# Refining a minibinder against a TRZ/ATZ family protein

The target is a TRZ/ATZ family protein from a Clostridiales bacterium.

Target sequence: MNFSLSKLDTWKYQIKAGDRITLTGTVYTARDAAHLKLCALLDQGEPLPFDLQGTVIYYAGPAGTPPGKIIGSCGPTTSARMSAFVPRFLSLGIGGIIGKGEFPNQVKQAFFQAQVPYFSAVGGAGARIADSIKTLEVVAFPALGCESVKKLYVEKMPVFVAYDLQGNDIYACAKSSL

Starting binder sequence: QSLRERLRELLPLAEEAVKNGDADRFHEVLKEAINVMPDIIFEEGLPSKYIKPYKSPREFIKSMRELLAQ

The two are predicted to dock like this:
Amino acid sequence: MNFSLSKLDTWKYQIKAGDRITLTGTVYTARDAAHLKLCALLDQGEPLPFDLQGTVIYYAGPAGTPPGKIIGSCGPTTSARMSAFVPRFLSLGIGGIIGKGEFPNQVKQAFFQAQVPYFSAVGGAGARIADSIKTLEVVAFPALGCESVKKLYVEKMPVFVAYDLQGNDIYACAKSSL
Amino acid sequence: QSLRERLRELLPLAEEAVKNGDADRFHEVLKEAINVMPDIIFEEGLPSKYIKPYKSPREFIKSMRELLAQ
């Protein structure tokens, strides 16, 4: 089922952990270097280069751009390395995160408390993710090169729901059952 | 190494962790499997039923076996 990111607040309660969906709309790429620069601006009381409210942040790794494509392979990076940033950015009002892998439990609880979904992008579908990207604009920190913040418009970007708004997650299993 | 070959390697490791009651080892295997299984599902156009909140390690192992049997 395809969901419009501009209407995220209307459908986010309908999704369940493990659902395979596609997303259409605006996402922002940002990794650890970009998050550090955003945090530095926030700490200094400086204006941000783009509005975080309701944004969906995609933790994309760098990839080369093939001829005739807007961007090359856009696989996710490991979300756990971003754990320190997540509670602050949730409190600033981001609408969702697209990444790969689980977060520590306290971070998962922050998603639930904020009522913000976490989506898992598929690493081996990088070419399919790249095909879903229709426009790309560097909107912050161009000196970071491949880690600059990019505003993407995506159509039918494939994801799994990793954390839903009912507090379920696809990683919750082992420690209670052995 | 193909995604399916990696999942086939992970399955006995998950089974051994459950047999030994080694929760930390099982969790490490689960983290790898849950990164591999979505890629197989997308690349092969399979149903999403193999990715869900698991109630037990044995339920997760069953999902790994069912996916590998496709």
């Amino acid at each position: 089922m395809n969901f419009s990111l501009s209407k995220l607040d209307t459908w986010k309660y309908q999704i369940k952990a493990g659902d395979r969906i596609t997303l259409t709309g605006t996402v922002y790429t940002a990794r650890d270097a970009a998050h550090l620069k955003l945090c530095a601006l926030l700490d200094q009381g400086e204006p941000l280069p783009f509005d975080l409210q309701g944004t969906v942040i995609y933790y994309a790794g760098p990839a080369g751009t093939p001829p005739g494509k807007i961007i090359g392979s856009c696989g996710p990076t490991t979300s756990a390395r971003m754990s320190a940033f997540v509670p602050r950015f949730l409190s600033l009002g981001i609408g969702g995160i697209i990444g790969k892998g689980e977060f520590p439990n306290q971070v998962k609880q922050a998603f639930f408390q904020a009522q913000v979904p976490y989506f898992s992008a598929v690493g081996g579908a990088g070419a399919r993710i790249a095909d879903s990207i229709k426009t790309l604009e560097v909107v912050a920190f161009p000196a970071l090169g491949c880690e600059s913040v990019k505003k993407l418009y995506v159509e039918k970007m494939p994801v799994f729901v990793a954390y839903d708004l009912q507090g379920n997650d696809i990683y919750a299993c082992a420690k209670s059952s052995l | 190494q193909s995604l399916r070959e990696r999942l086939r390697e992970l399955l006995p490791l998950a089974e051994e962790a459950v047999k030994n009651g080694d929760a930390d080892r099982f969790h490490e295997v689960l983290k790898e499997a849950i990164n591999v299984m979505p890629d197989i599902i997308f690349e092969e156009g399979l149903p999403s039923k193999y990715i869900k909140p698991y109630k037990s390690p044995r339920e997760f192992i069953k999902s790994m076996r069912e996916l590998l049997a496709q």

All structures and binding effects described here are computed predictions, and none is an experimental result.

## Design 1: I51Y

I51, in a binder loop, rests against the target's G18, F160 and I170. What happens when it becomes tyrosine?

Predicted affinity decreases, and the binder cannot be placed on the target with confidence. The larger, more polar ring may fit poorly in this hydrophobic spot. The starting sequence remains the template, the best design so far and the one on which new swaps are made.

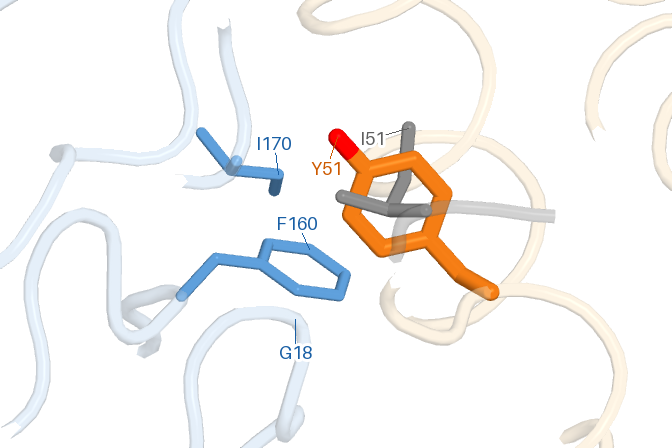
The I51Y swap, with the old side chain in gray, the new one in orange and target residues G18, F160 and I170 in blue. These views use one predicted model apiece and draw its polar contacts as dashes; the discussion ignores those that don't recur across predictions.

## Design 2: K52A

The binder's loop residue K52 only grazes target residues A17, G18 and I170. Does trimming it to alanine matter?

The modelled interaction stays about as strong, so the template is kept. A52 just brushes target A17. Elsewhere, binder I41 and E43 gain contacts with target R20 and R128, respectively, while binder D39 and Y54 lose packing against target G123 and C173. The lysine probably contributes little.

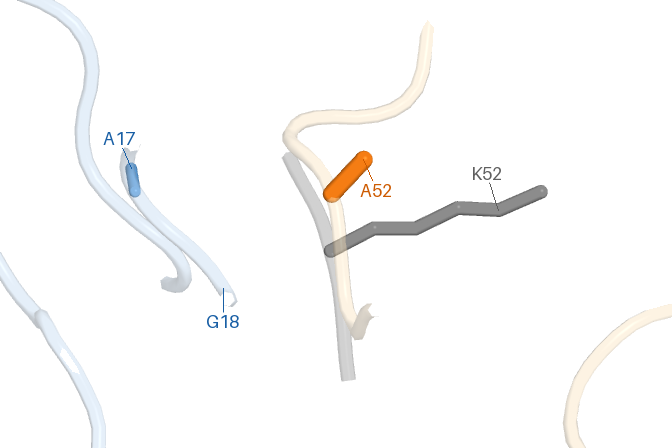
K52A beside target residues A17 and G18.

## Design 3: D39Y

D39, on the binder's helix 2, lies against target V122, G123 and G124 and hydrogen bonds to the backbone of both glycines. How does tyrosine fare here?

The modelled interaction gets weaker, and no reliable pose emerges. A small carboxylate suits exposed backbone NH groups, and a bulky ring probably cannot take over that role.

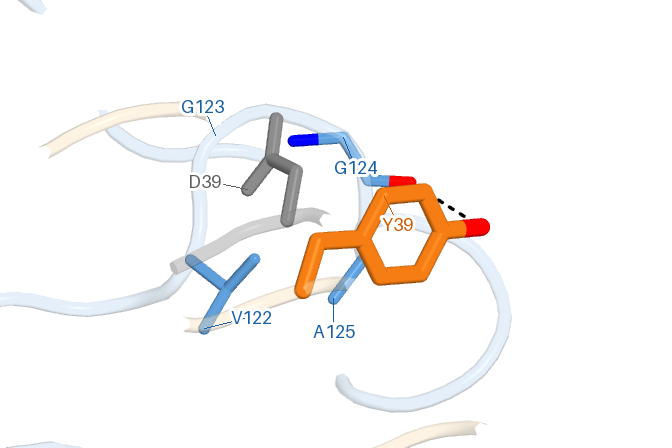
D39Y with target residues V122, G123, G124 and A125.

## Design 4: A23M and D39K

On helix 2, binder A23 touches target L178, while binder D39 meets the target's V122 to G124 stretch. What follows from making them methionine and lysine?

Together they decrease predicted affinity and leave the pose uncertain. Lysine reverses the charge at 39 and cannot accept hydrogen bonds, which is a plausible cause, although the two swaps are not tested separately.

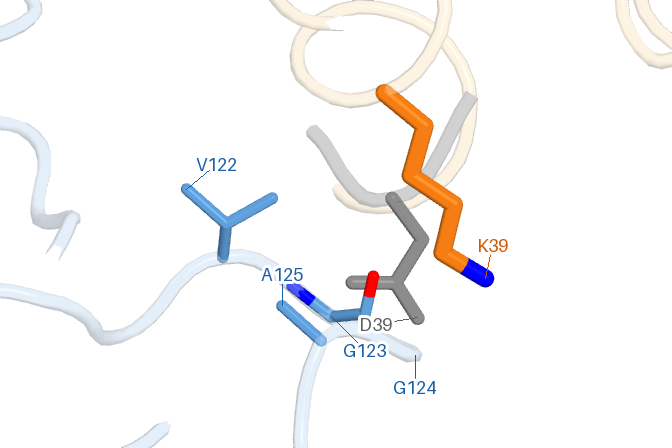
D39K near target residues V122, G123, G124 and A125.

## Design 5: I41F and P53Y

Binder I41, on helix 2, contacts target F160, and the binder's loop residue P53 contacts target A17 and D169. What do aromatic rings at both positions do?

Predicted affinity decreases, with no trustworthy pose to inspect. Either ring could crowd the interface, or removing proline could loosen the loop. Neither swap can be singled out.

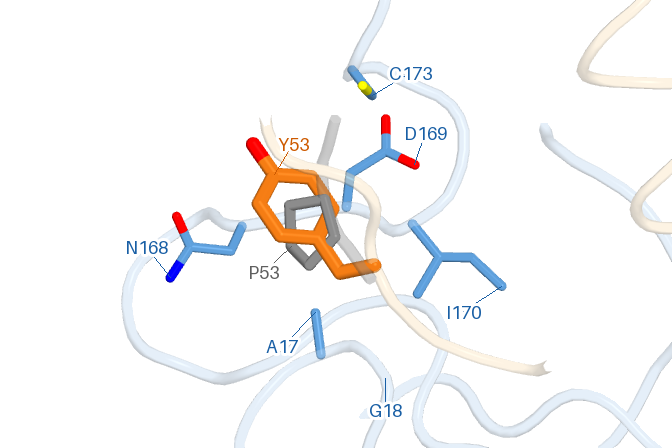
P53Y among target residues A17, G18, N168, D169, I170 and C173.

## Design 6: N35Y

N35, on the binder's helix 2, leans against target K100. How does the design respond to tyrosine in its place?

Predicted affinity is essentially unchanged, and the template stays. The pose is too uncertain to assign contacts to Y35, so this is weak evidence that the ring actually fits.

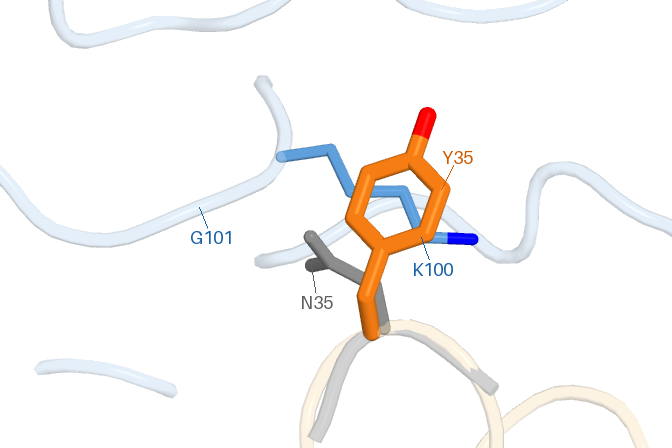
N35Y next to target residues K100 and G101.

## Design 7: D39H

Can histidine stand in for binder D39, which hydrogen bonds to the backbone of target G123 and G124?

With histidine, the modelled interaction gets weaker and the binder's placement is unclear. Histidine can form hydrogen bonds, but its ring is bulkier and lacks the negative charge that this site may prefer.

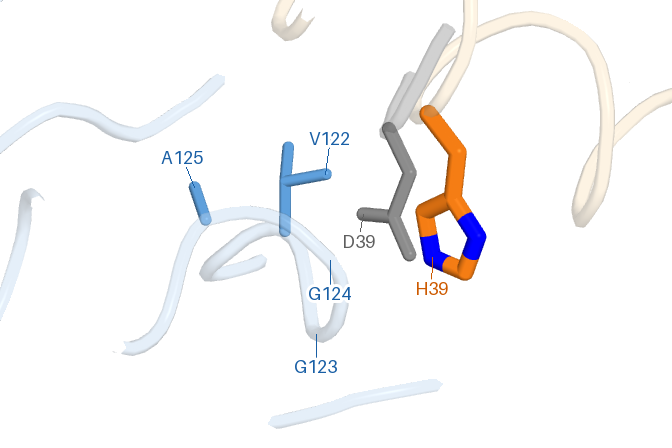
D39H alongside target residues V122, G123, G124 and A125.

## Design 8: D39Q and S48T

Binder D39 engages the target's G123 and G124, and S48, in the binder loop, touches target R20. What is the effect of glutamine at 39 together with threonine at 48?

The pair decreases predicted affinity and yields no dependable pose. Glutamine is longer than aspartate and neutral, so a penalty would fit the earlier swaps at 39, but the threonine may also contribute.

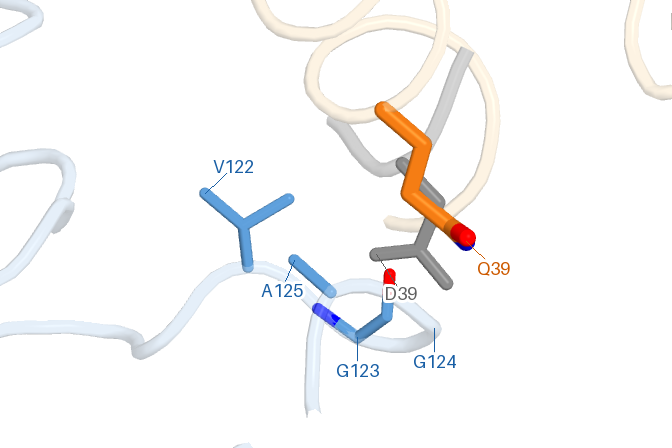
D39Q with target residues V122, G123, G124 and A125.

## Design 9: K52Q

Binder K52 sits at the fringe of target A17, G18 and I170. What changes if it becomes glutamine?

Predicted affinity holds about level, and the swap is not carried forward. Q52 makes only glancing contact with target G18. Since alanine behaves similarly, neither charge nor length seems important here.

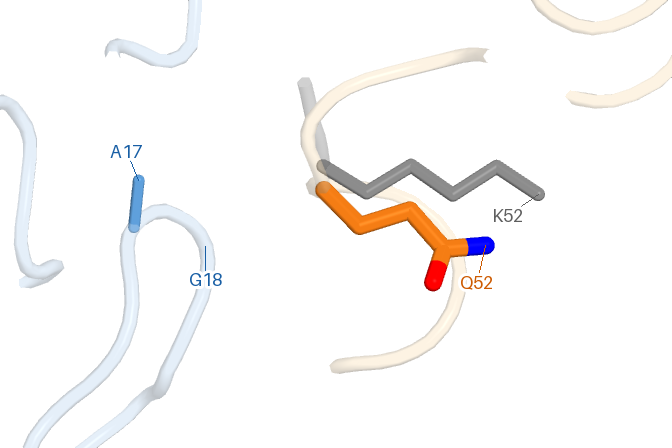
K52Q beside target residues A17 and G18.

## Design 10: D39N

Asparagine has nearly the shape of aspartate. What happens when it replaces binder D39 against target V122, G123 and G124?

The modelled interaction gets weaker, and the pose is again unresolved. Because size hardly changes, this swap suggests that the carboxylate itself matters, through its charge or its two hydrogen-bond-accepting oxygens.

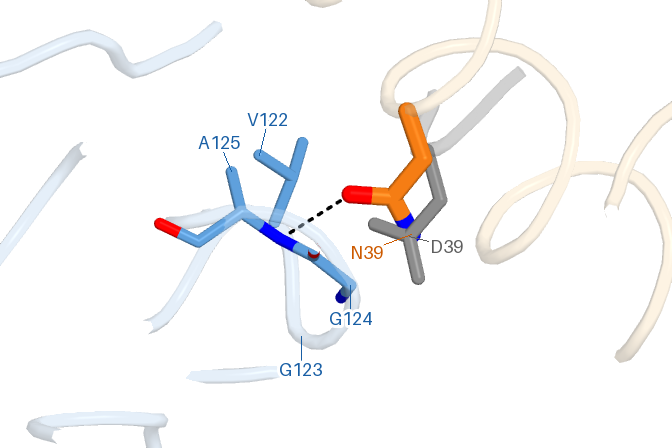
D39N near target residues V122, G123, G124 and A125.

## Design 11: P38I

P38 sits within the binder's helix 2 and touches target F160. How does isoleucine compare?

Predicted affinity increases greatly, and this design becomes the template. I38 reaches target V122 as well as F160, and binder N35 gains a hydrogen bond to target Y171. Binder A23 loses its contact with target L178, and binder D39 gives up its packing with target V122 and its hydrogen bond to G124.

Isoleucine likely covers the hydrophobic patch more fully. It also restores the backbone NH that proline lacks, which may steady the helix.

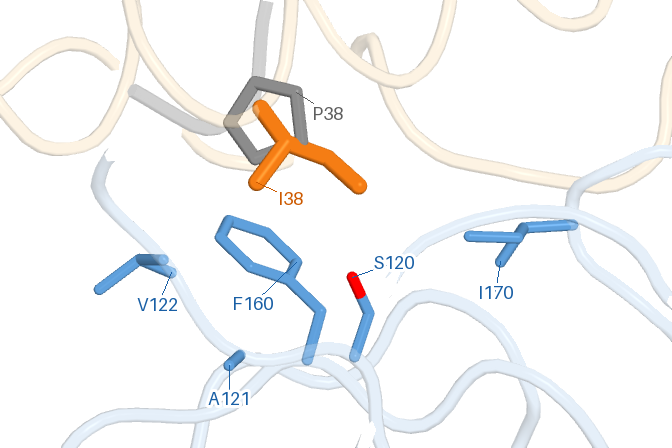
P38I among target residues S120, A121, V122, F160 and I170.

## Design 12: F42Y

In the new template, binder F42 on helix 2 lies against target V122, R128 and P158. What does adding a hydroxyl to its ring do?

The modelled interaction gets weaker, so the template keeps F42. Y42 touches the same target residues, and the contacts do not explain the difference.

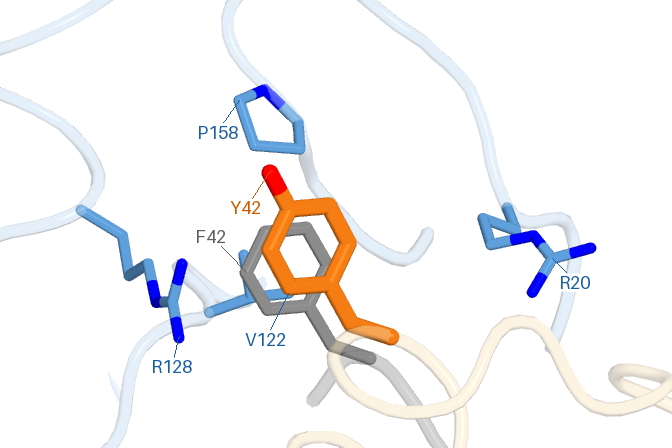
F42Y with target residues R20, V122, R128 and P158.

## Design 13: I34M

Binder I34, on helix 2, nestles against target I170 and Y171. How does methionine perform there?

Predicted affinity increases, and M34 joins the template. Its target partners are unchanged, so the contacts offer no clear cause. A flexible, unbranched side chain may mold to them better, and methionine generally suits helices.

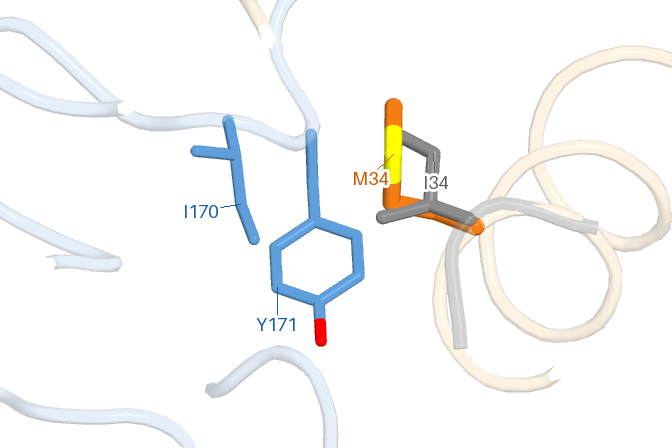
I34M against target residues I170 and Y171.

## Design 14: K31S

K31, on the binder's helix 2, rests against target E102. What comes of exchanging it for serine?

The modelled interaction gets stronger, and S31 is carried forward. Serine forms a hydrogen bond to target E102, where lysine only made contact. A short, well-placed donor may be worth more than an opposite charge on a long, mobile side chain.

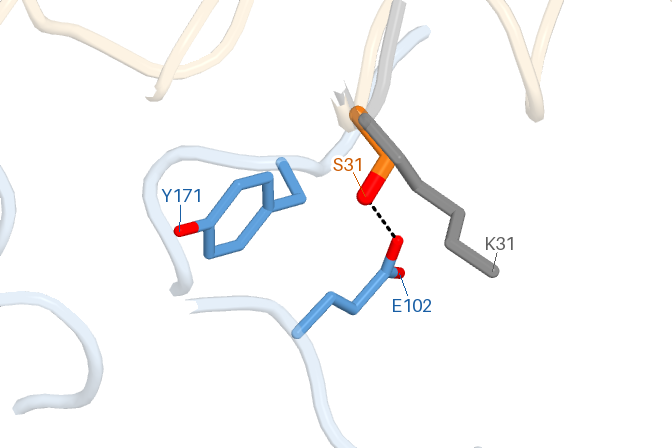
K31S beside target residues E102 and Y171.

## Design 15: M34V and D39G

Binder M34 contacts target I170 and Y171. Binder D39 now forms a salt bridge with target K100 and a hydrogen bond to the backbone of target G123. What if they become valine and glycine?

Predicted affinity decreases sharply, and the template stands. V34 keeps the same partners, but G39 merely skims target V122 and G124. Binder F42 picks up target R20, A125 and F160 without making up the loss. Losing the aspartate's polar bonds is a likely cause, though both new residues also favor helices less and their effects cannot be separated.

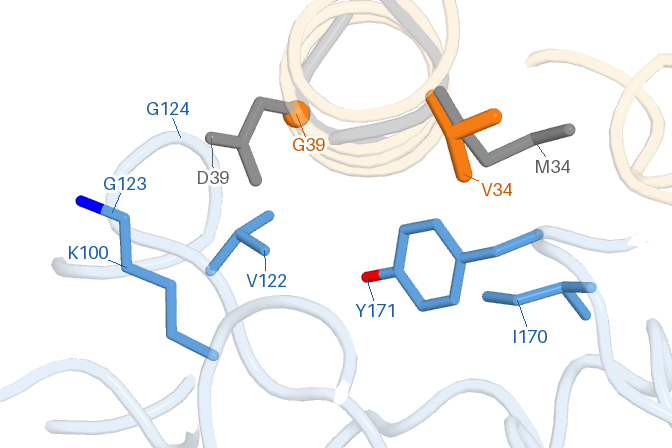
M34V and D39G with target residues K100, V122, G123, G124, I170 and Y171.

## Design 16: N35D and F42Y

On helix 2, binder N35 hydrogen bonds to target Y171, and binder F42 touches target V122, G123, R128 and P158. How do aspartate at 35 and tyrosine at 42 fare together?

The modelled interaction gets stronger, and both swaps enter the template. D35 keeps the bond to target Y171, while Y42 retains the ring's contacts apart from G123. F42Y alone was unfavorable in an earlier template, which hints that D35 helps, perhaps as a stronger hydrogen bond acceptor. However, N35D is not tested alone, and the surrounding sequence has changed.

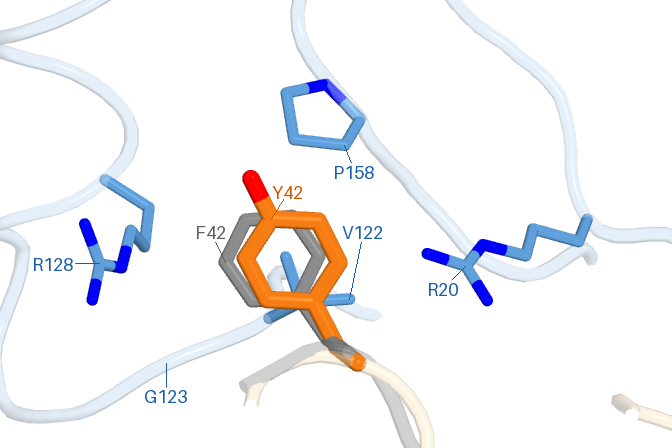
F42Y among target residues R20, V122, G123, R128 and P158.

## Design 17: F26S

Binder F26, on helix 2, sits against target C173. What results from replacing it with serine?

Predicted affinity decreases, so F26 stays. S26 scarcely reaches target A174. Binder L30 loses target Y171 and C173, and binder Y54 loses its backbone hydrogen bond with target A174. New contacts, from binder P53 to target A17 and D169 and from binder F60 to target C173, do not compensate. The ring seems to hold neighboring parts of the interface in position.

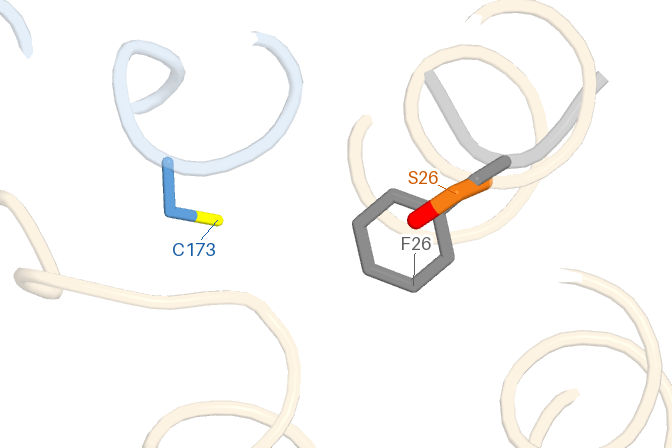
F26S next to target residue C173.

## Design 18: Y42F and I51A

Binder Y42 meets target V122, R128 and P158, while the binder's loop residue I51 meets target F160 and I170. What happens when 42 returns to phenylalanine and 51 becomes alanine?

The modelled interaction gets weaker, and neither swap is kept. F42 adds contact with target G123 as binder D39 loses its packing there, and A51 touches target F160 but no longer I170. Reduced hydrophobic contact at 51 is a plausible reason, though the swap at 42 may share responsibility.

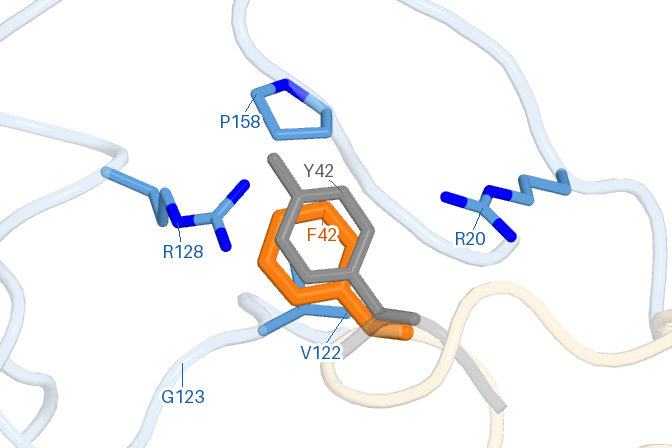
Y42F with target residues R20, V122, G123, R128 and P158.

## What this target wants from a binder

Design 16 is the best overall. It carries K31S, I34M, N35D, P38I and F42Y, its interface is confidently modelled, and its predicted affinity is far higher than the starting binder's.

Its sequence: QSLRERLRELLPLAEEAVKNGDADRFHEVLSEAMDVMIDIIYEEGLPSKYIKPYKSPREFIKSMRELLAQ

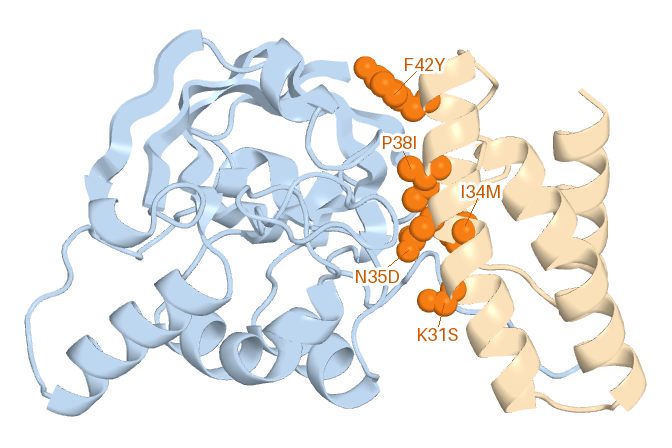
The whole final complex, with the target in pale blue, the binder in pale orange and side chains that differ from the start as orange spheres.

The predictions favor a helix 2 that lays hydrophobic side chains across the target's V122, P158, F160, I170 and Y171. Isoleucine at binder position 38 gives the largest gain, and methionine at 34 adds to it. An aromatic ring at 42 covers target V122, R128 and P158, though the choice between phenylalanine and tyrosine is unsettled. Binder F26 appears to support the contacts around target C173, and the loop's I51 suits target F160 and I170.

Among polar residues, the predictions favor aspartate at binder position 39, facing target K100 and the G123 backbone, and serine at 31, bonding to target E102. The best design also pairs binder H27, D35 and E43 with target E102, Y171 and R128, respectively, and links the backbone of binder Y54 to target A172 and A174.

The predictions argue chiefly against replacing binder D39, since every design that does so fares worse, even with asparagine. They also disfavor serine at 26, proline at 38 and tyrosine at 51, whereas position 52 accepts alanine or glutamine with little effect.